The target is a CXXC motif containing zinc binding protein from Entomobryomorpha.

Target sequence: MGKLGLQISARLESVKQIEVCGSDFRWYIKTRCTNCGELSDKWQYVTVSETHEGRTGRSDCHMKAKCKGCTREVSLVILEDTIKPYIYNEDKEEEFQTIVVFEGRGVEVADFEFRGGWVVKALNSSTSFDNVDLTEKDWADFDERSGESVAIYELQHKIVRA

Starting minibinder sequence: QPAFAALLNEYARRYYRLLRRLRAVRARRRALQAGRQAGGGGEEARRQIAALERYEEHLKRKIREVRRRMRELAFERRIHQ

Predicted starting complex, target first:
């Protein structure tokens, strides 16, 4: 079984953190079969709230499929206890941080795509921006409480062994 | 072509949402600027005006981008009819 971490980095302006909220957050991914190397050809999403019965009806998983190349059954689990916010750190700006770990059986996460559903917390006030769309890998708004512009730029990701 | 029409409608909804937001932000900035012209406001008003201007520029960029995509999709739809 392979554990792969999703890391992200960003240039933050007056933003304290980027996080996900709720079990319905959609993680858009592509996967690769570990038996034959087949890469999924479409983006698909997995959520904590949508589970499938594992082998023999015991373990839940968040994705269950057959490989198009070799027909083996594969599954993927979101490791819920690894979901963490991306936190502004003035001393280590734009460093990659792991925000979630996936565990695959017969499959590994190969890619990720930013979409919507993010939560952004302001640095200098209690303001929280919900349902933020990061599809274009940038975002900005105005924080009414602080009177400041808030922004996310240079958003990047990578998949690493965990 | 249903795929093109659905996508074009999605961009149109995004476009009008962005326009509405831009109008609201401009109205607030102009109100703060009018206060400064009358001798009101101070450093805080100046900072808020600058912040709203940066946000306006972001919104303008997004609006231009959505309009470009809408024109491209409308052309693609015509070609495939």
């Amino acid at each position: 079984m392979g554990k792969l971490g999703l890391q992200i980095s960003a240039r933050l302006e007056s933003v304290k953190q980027i996080e996900v909220c709720g079990s319905d957050f959609r993680w858009y991914i592509k996967t690769r079969c570990t038996n034959c190397g087949e890469l999924s050809d479409k983006w698909q999403y997995v959520t904590v709230s949508e589970t499938h019965e594992g082998r023999t009806g015991r373990s839940d998983c968040h994705m269950k499929a057959k490989c198009k190349g070799c027909t083996r059954e594969v599954s993927l689990v979101i490791l819920e206890d690894t979901i963490k916010p991306y936190i502004y750190n003035e001393d280590k700006e734009e460093e990659f941080q792991t925000i979630v770990v996936f565990e695959g059986r017969g499959v590994e996460v190969a890619d990720f795509e930013f979409r919507g559903g993010w939560v952004v917390k302001a640095l200098n006030s209690s303001t929280s921006f919900d349902n933020v769309d990061l599809t274009e890998k940038d975002w900005a708004d105005f924080d009414e409480r602080s009177g400041e512009s808030v922004a996310i730029y240079e958003l990047q990701h990578k998949i690493v062994r965990a | 072509q249903p795929a093109f029409a659905a996508l074009l409608n999605e961009y149109a909804r995004r476009y009008y949402r962005l326009l509405r937001r831009l109008r609201a932000v401009r109205a607030r900035r102009r109100a703060l600027q009018a206060g400064r012209q009358a001798g009101g406001g101070g450093e805080e008003a100046r900072r808020q005006i600058a912040a709203l201007e940066r946000y306006e520029e972001h919104l303008k960029r997004k609006i231009r981008e959505v309009r470009r995509r809408m024109r491209e999709l409308a052309f693609e739809r015509r070609i495939h009819q």

All structures, and the effect of each sequence change, are inferred by computation rather than measured.

The first candidate, R21->H, is a predicted downgrade to binding. In the parent, R21 on binder helix 1 forms a salt bridge with target D141. Histidine is shorter and mostly uncharged, so it probably cannot replace that pairing, although the candidate's placement on the target is too uncertain to confirm this.

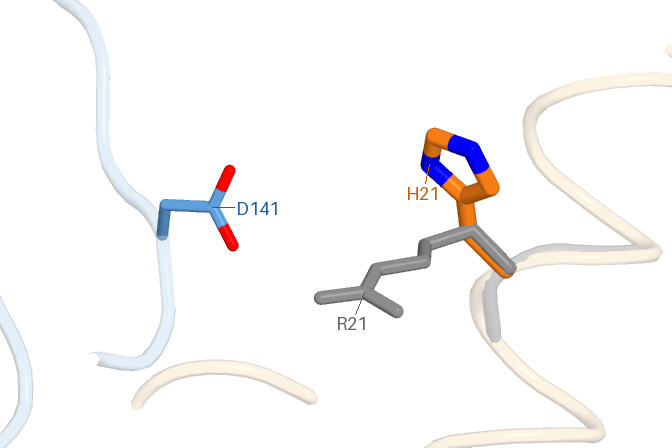
R21->H overlaid on the parent's pose near target D141, with the old side chain in gray, the new one in orange and target residues in blue. Throughout, dashed lines are the polar contacts of just the one model drawn; the text follows the consensus of the predictions, so the two can differ.

Together, L52->I, Y55->F and K62->R push predicted binding downward. On the parent's helix 2, L52 rests against target F142, Y55 lies across target A140, D141 and F142 with a hydrogen bond to D141, and K62 pairs with target E136 and D138. Each edit is conservative, yet no reliable complex emerges, and the loss cannot be assigned to any one of them.

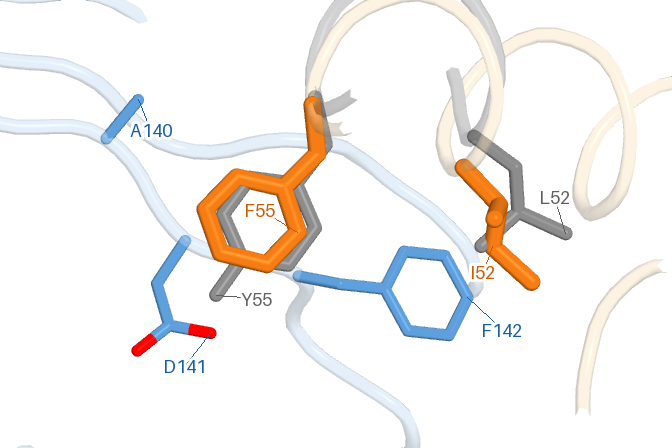
Y55->F and L52->I beside target A140, D141 and F142.

The candidate with R21->M, L52->K and Y55->R probably binds more loosely than the parent, by prediction. It removes the charge that pairs with target D141 and replaces the leucine and aromatic ring next to target F142 with flexible cations. Either change could matter, but the new contacts are unresolved.

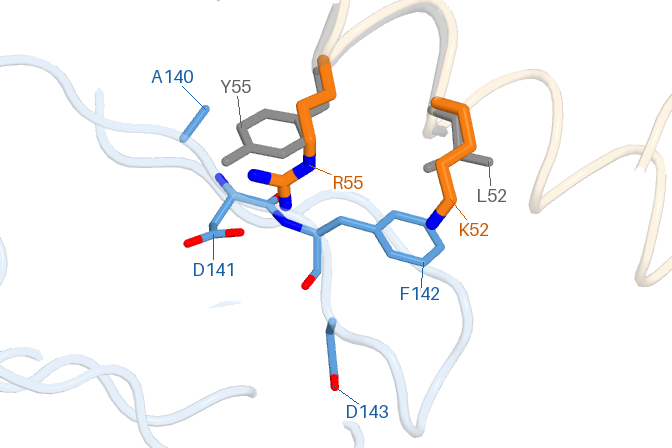
Y55->R and L52->K overlaid on the parent's pose, with target A140, D141, F142 and D143.

Computed binding strength for R28->Y seems lower than for the parent. R28, on helix 1, both leans against target F142 and forms a salt bridge with target E144. Tyrosine could supply the nonpolar contact but not the charge, a plausible reason why the candidate finds no well-defined position.

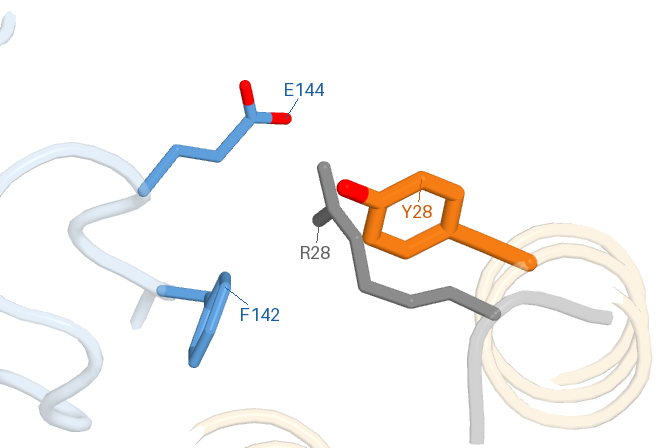
R28->Y beside target F142 and E144.

If the binder undergoes A51->M, its complex with the target is expected to form less readily. The small A51 side chain on helix 2 already meets target F142, E148 and S149. The methionine variant cannot be placed reliably, and the parent's close fit suggests there is little room for a longer side chain.

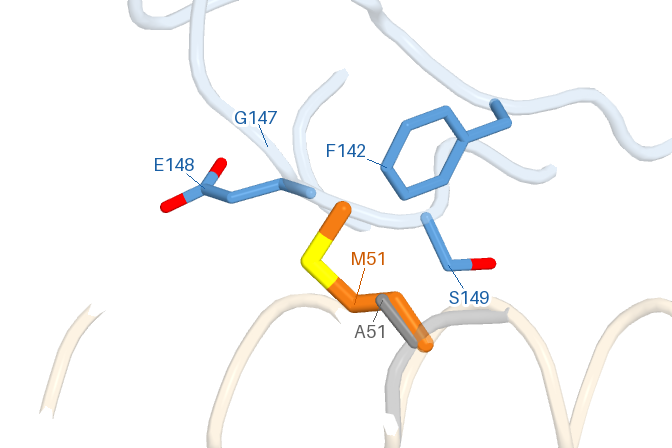
A51->M overlaid on the parent's pose, with target F142, G147, E148 and S149.

The combination R28->H, Y55->R and H58->Y amounts to a predicted step down in binding. It gives up the charge facing target E144 and the ring covering target A140 to F142, and it enlarges the helix 2 residue lying against target W139 and A140. With the binding mode uncertain, these effects cannot be separated.

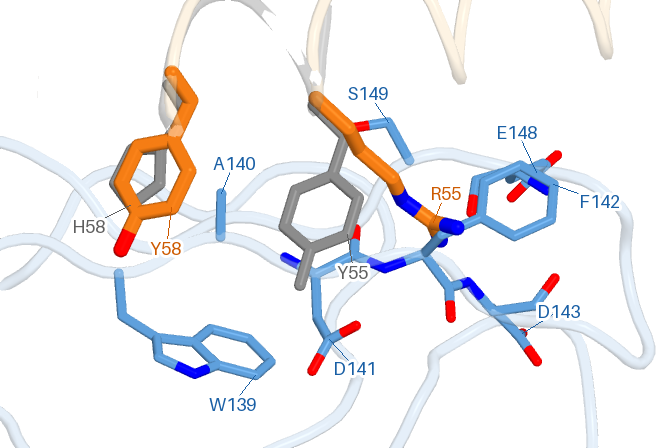
H58->Y and Y55->R overlaid on the parent's pose, with target W139 to D143, E148 and S149.

R21->W, L52->G and R61->A move modelled binding downward. Tryptophan cannot form the salt bridge to target D141, and glycine leaves no side chain to meet target F142 and may loosen helix 2. The parent's R61 only grazes target Y153, so its removal seems a less likely cause, though no dependable structure is available to check.

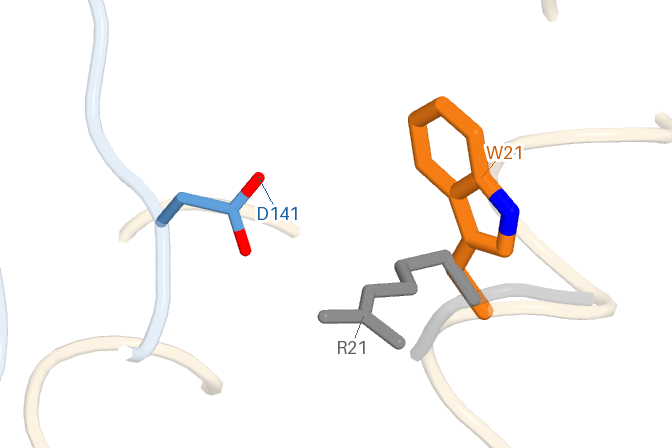
R21->W overlaid on the parent's pose near target D141.

With A51->R, R54->F and Y55->M, the predicted complex is probably looser than the parent's. Binder R54 has only marginal contact with target S149, whereas A51 and Y55 both sit against target F142. Crowding at 51 and loss of the ring at 55 are reasonable explanations, but the candidate's geometry remains unsettled.

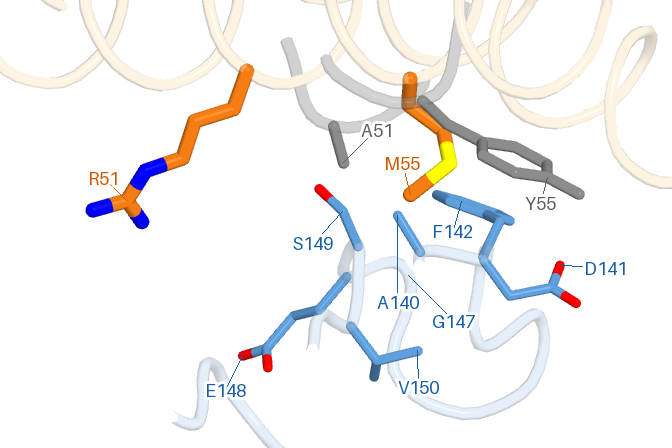
Y55->M and A51->R beside target A140 to F142 and G147 to V150.

For A51->L, H58->F and R61->A, predicted binding appears weaker than for the parent. The candidate again adds bulk at 51, removes the polar ring atoms beside target W139 and A140, and shortens the side chain near target Y153. It too lacks a trustworthy placement, so the cause is unconfirmed.

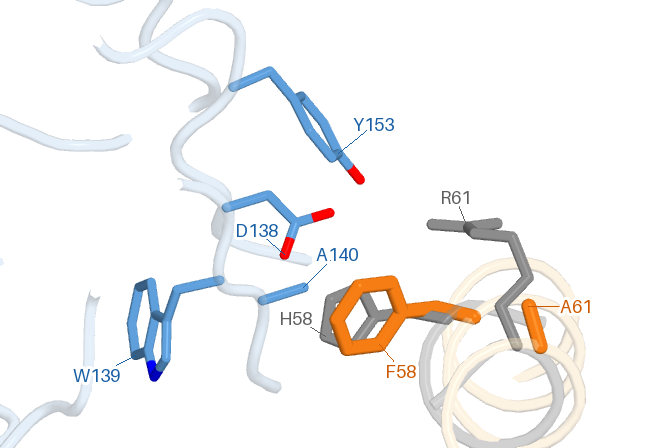
H58->F and R61->A overlaid on the parent's pose, with target D138, W139, A140 and Y153.

With A51->G, the complex is expected to form far more readily, and this candidate becomes the parent. Glycine only brushes target F142, G147, E148 and S149, but binder R54 now settles against target S149, and binder H58 gains packing and a hydrogen bond with target Y153. The salt bridges from binder R21 to target D141 and from binder K62 to target E136 are lost, as is binder Q48's packing against target G147. Removing the methyl group apparently lets helix 2 reseat on the target's strands, consistent with the poorer showing of every candidate with a larger residue here.

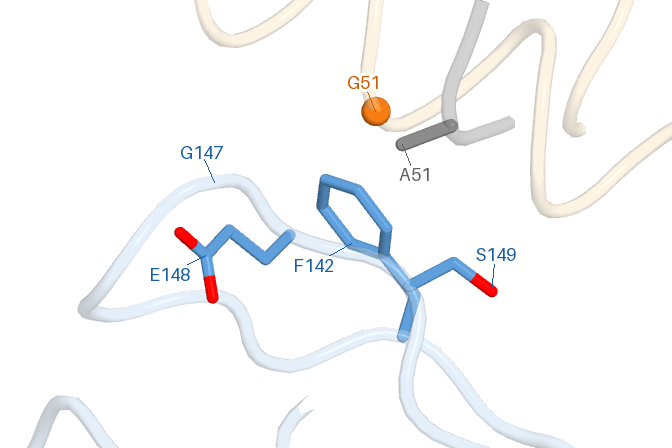
A51->G beside target F142, G147, E148 and S149.

L52->K, Y55->F and E65->K together are a predicted upgrade to binding, and all are carried forward. K52 still lies against target F142, and F55 covers target A140, D141 and F142 as tyrosine did. The clearest change is on helix 2 at 65, where a glutamate unfavorably close to target D138 gives way to a lysine that pairs with it and hydrogen bonds to the target E136 backbone. Binder R21 also regains target D141, while binder R61 approaches the like-charged target R11. The charge reversal is the likeliest source of the gain, but it is not tested alone.

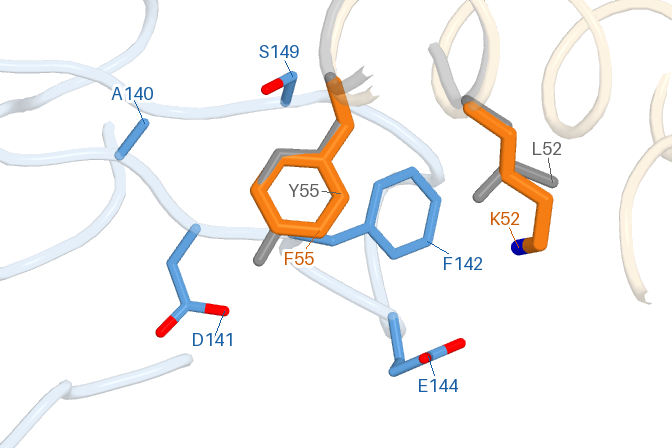
Y55->F and L52->K beside target A140, D141, F142, E144 and S149.

E10->H, R47->K and H58->Y drive predicted binding sharply downward. Position 10 on helix 1 has no stable target contact either way, and K47 on helix 2 gains contact with target E148 and a hydrogen bond to the target S146 backbone. The parent's H58 hydrogen bonds to target E13 and Y153 and nestles against A140, A151 and Y153, whereas Y58 touches only W139 and A140. New salt bridges from binder K52 to target E144 and from binder K62 to target E136 evidently do not compensate.

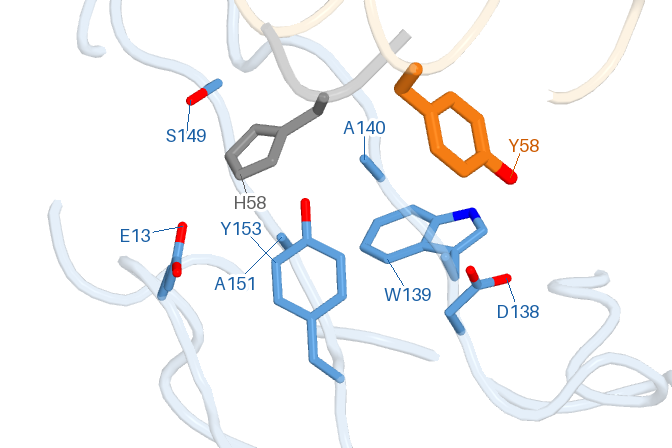
H58->Y beside target E13, D138, W139, A140, S149, A151 and Y153.

H58->Y alone is probably much looser than the parent in the prediction, so this edit suffices for a large drop. Tyrosine again forfeits the hydrogen bonds to target E13 and Y153. Binder Y11 also loses its hydrogen bond to target E136, and binder R54 leaves target S149, suggesting that the larger ring shifts the binder in this background.

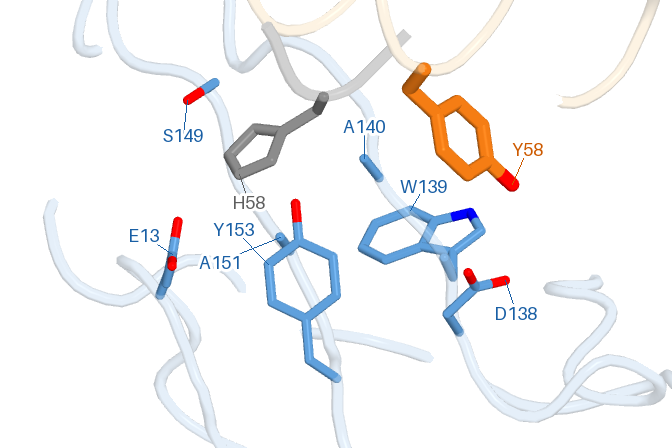
H58->Y as a single edit, with target E13, D138, W139, A140, S149, A151 and Y153.

Modelled binding strength for Q48->R, K52->L and R61->W seems higher than for the parent, and this candidate replaces it. On helix 2, Q48 hardly reaches the target, whereas R48 forms a salt bridge with target E144 and a hydrogen bond to its backbone. The restored L52 keeps the contact with target F142. W61 removes the positive charge near target R11 and spreads a broad ring over target D138 and Y153. Both new residues suit their surroundings, but their individual contributions are unknown.

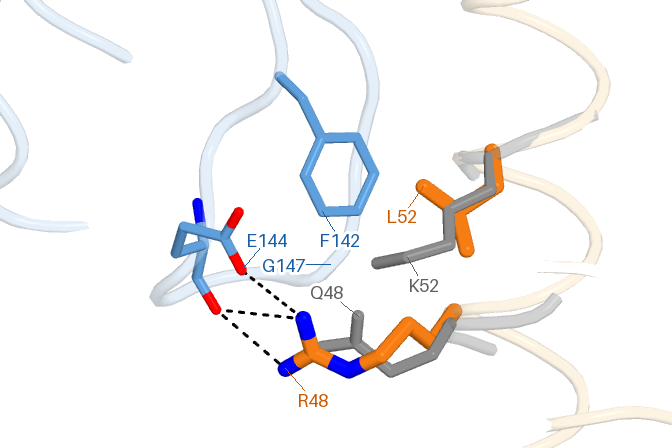
Q48->R and K52->L beside target F142, E144 and G147.

If the binder takes F55->W, W61->F and K65->H, the complex is predicted to form far less readily. W55 loses target A140, the smaller F61 only skims target Y153, and H65 keeps neither the salt bridge to target D138 nor the hydrogen bond to the E136 backbone. Hydrogen bonds from binder Y11 to target E136 and from binder H58 to target E13 also disappear. Contacts erode at every edited site, so no single edit can be blamed.

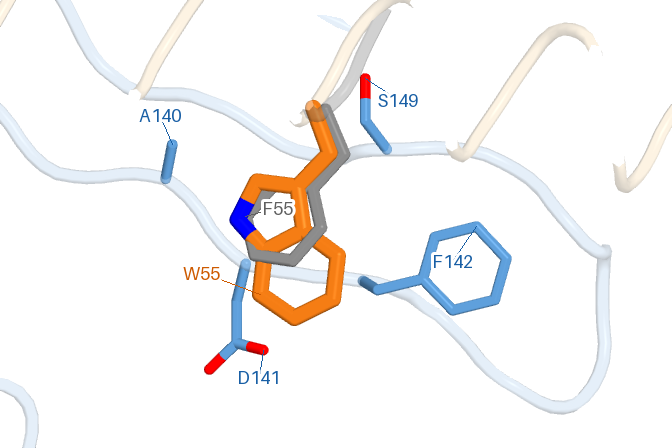
F55->W beside target A140, D141, F142 and S149.

F55->L is a computed downgrade to binding. Leucine retains target A140 and D141 but no longer reaches F142. Binder H58 loses target E13 and A151, and binder Y11 loses its hydrogen bond to target E136. Contacts gained by binder R21, R48 and K62 do not offset this, which suggests that the flat ring both covers F142 and helps position the helix.

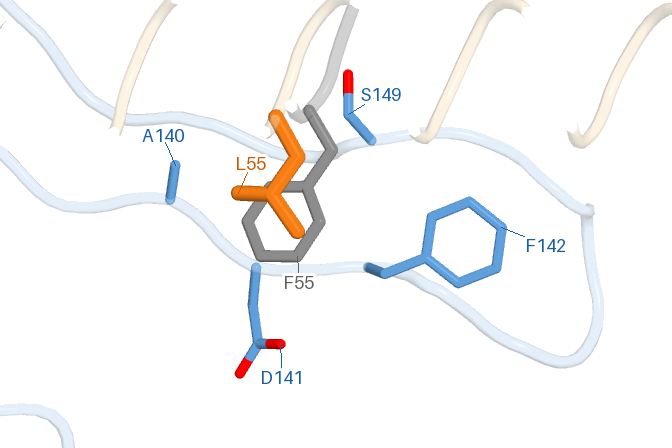
F55->L beside target A140, D141, F142 and S149.

K62->Y shifts predicted binding downward. Tyrosine lies against target D138 and W139 and hydrogen bonds to the W139 backbone, but the salt bridge to D138 is gone, as is binder R14's packing against target E136. Beside this acidic loop, charge appears to be worth more than added surface.

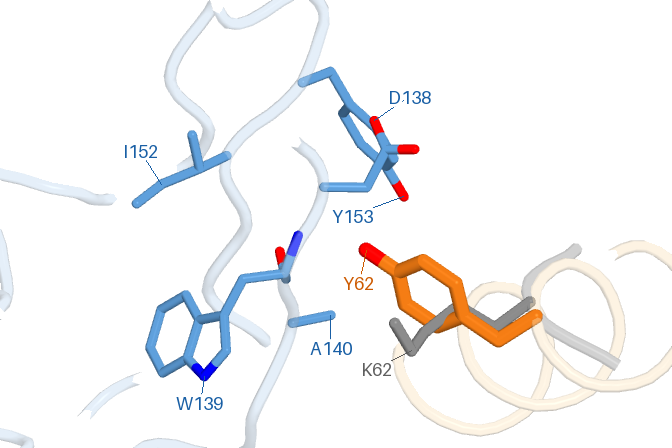
K62->Y beside target D138, W139, A140, I152 and Y153.

H58->Y, applied to the current parent, is probably indistinguishable from it in predicted binding, and the parent is retained. Tyrosine still loses the hydrogen bonds to target E13 and Y153, but it now stays in contact with Y153, meets W139 and A140, and hydrogen bonds to D138. These contacts may explain why an edit that was costly before is tolerated alongside binder R48, L52 and W61.

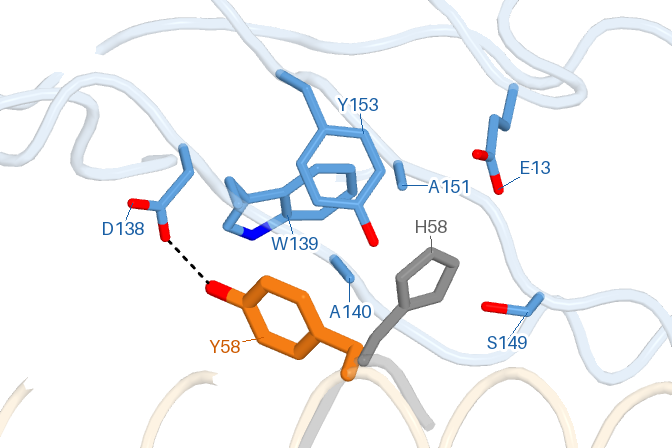
H58->Y in the parent carrying R48, L52 and W61, with target E13, D138, W139, A140, S149, A151 and Y153.

The best design overall carries Q48->R, A51->G, Y55->F, R61->W and E65->K. It has a confidently modelled interface and is predicted to bind far better than the starting design.

Final sequence: QPAFAALLNEYARRYYRLLRRLRAVRARRRALQAGRQAGGGGEEARRRIAGLERFEEHLKWKIRKVRRRMRELAFERRIHQ

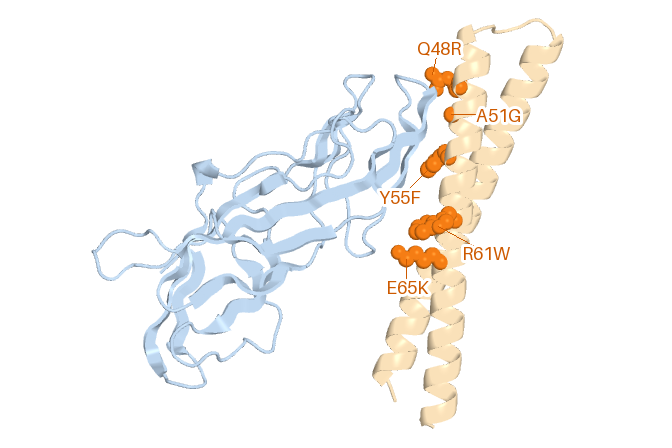
The final complex, with the target in pale blue, the binder in pale orange and side chains that differ from the start as orange spheres.

Against this target, the predictions favor a helix seated closely on the strands around target A140, F142 and Y153. Glycine at binder position 51 appears to permit that fit. Phenylalanine at 55 and leucine at 52 cover target F142, histidine at 58 hydrogen bonds to target E13 and Y153, and tryptophan at 61 covers target D138 and Y153. Tyrosine can replace H58, but in only one of the backgrounds tried.

Around this core, the predictions favor positive side chains facing the target's acidic residues: binder R14 to target E136, R21 to D141, R28 and R48 to E144, R54 to E13, and K62 and K65 to D138. Binder Y11 adds a hydrogen bond to target E136. The predictions argue against bulk at 51, leucine at 55 and the uncharged replacements tried at 21, 28 and 62. With less certainty, because the evidence comes from combined edits, they also disfavor an acidic residue at 65 and a positive one at 61, near target R11.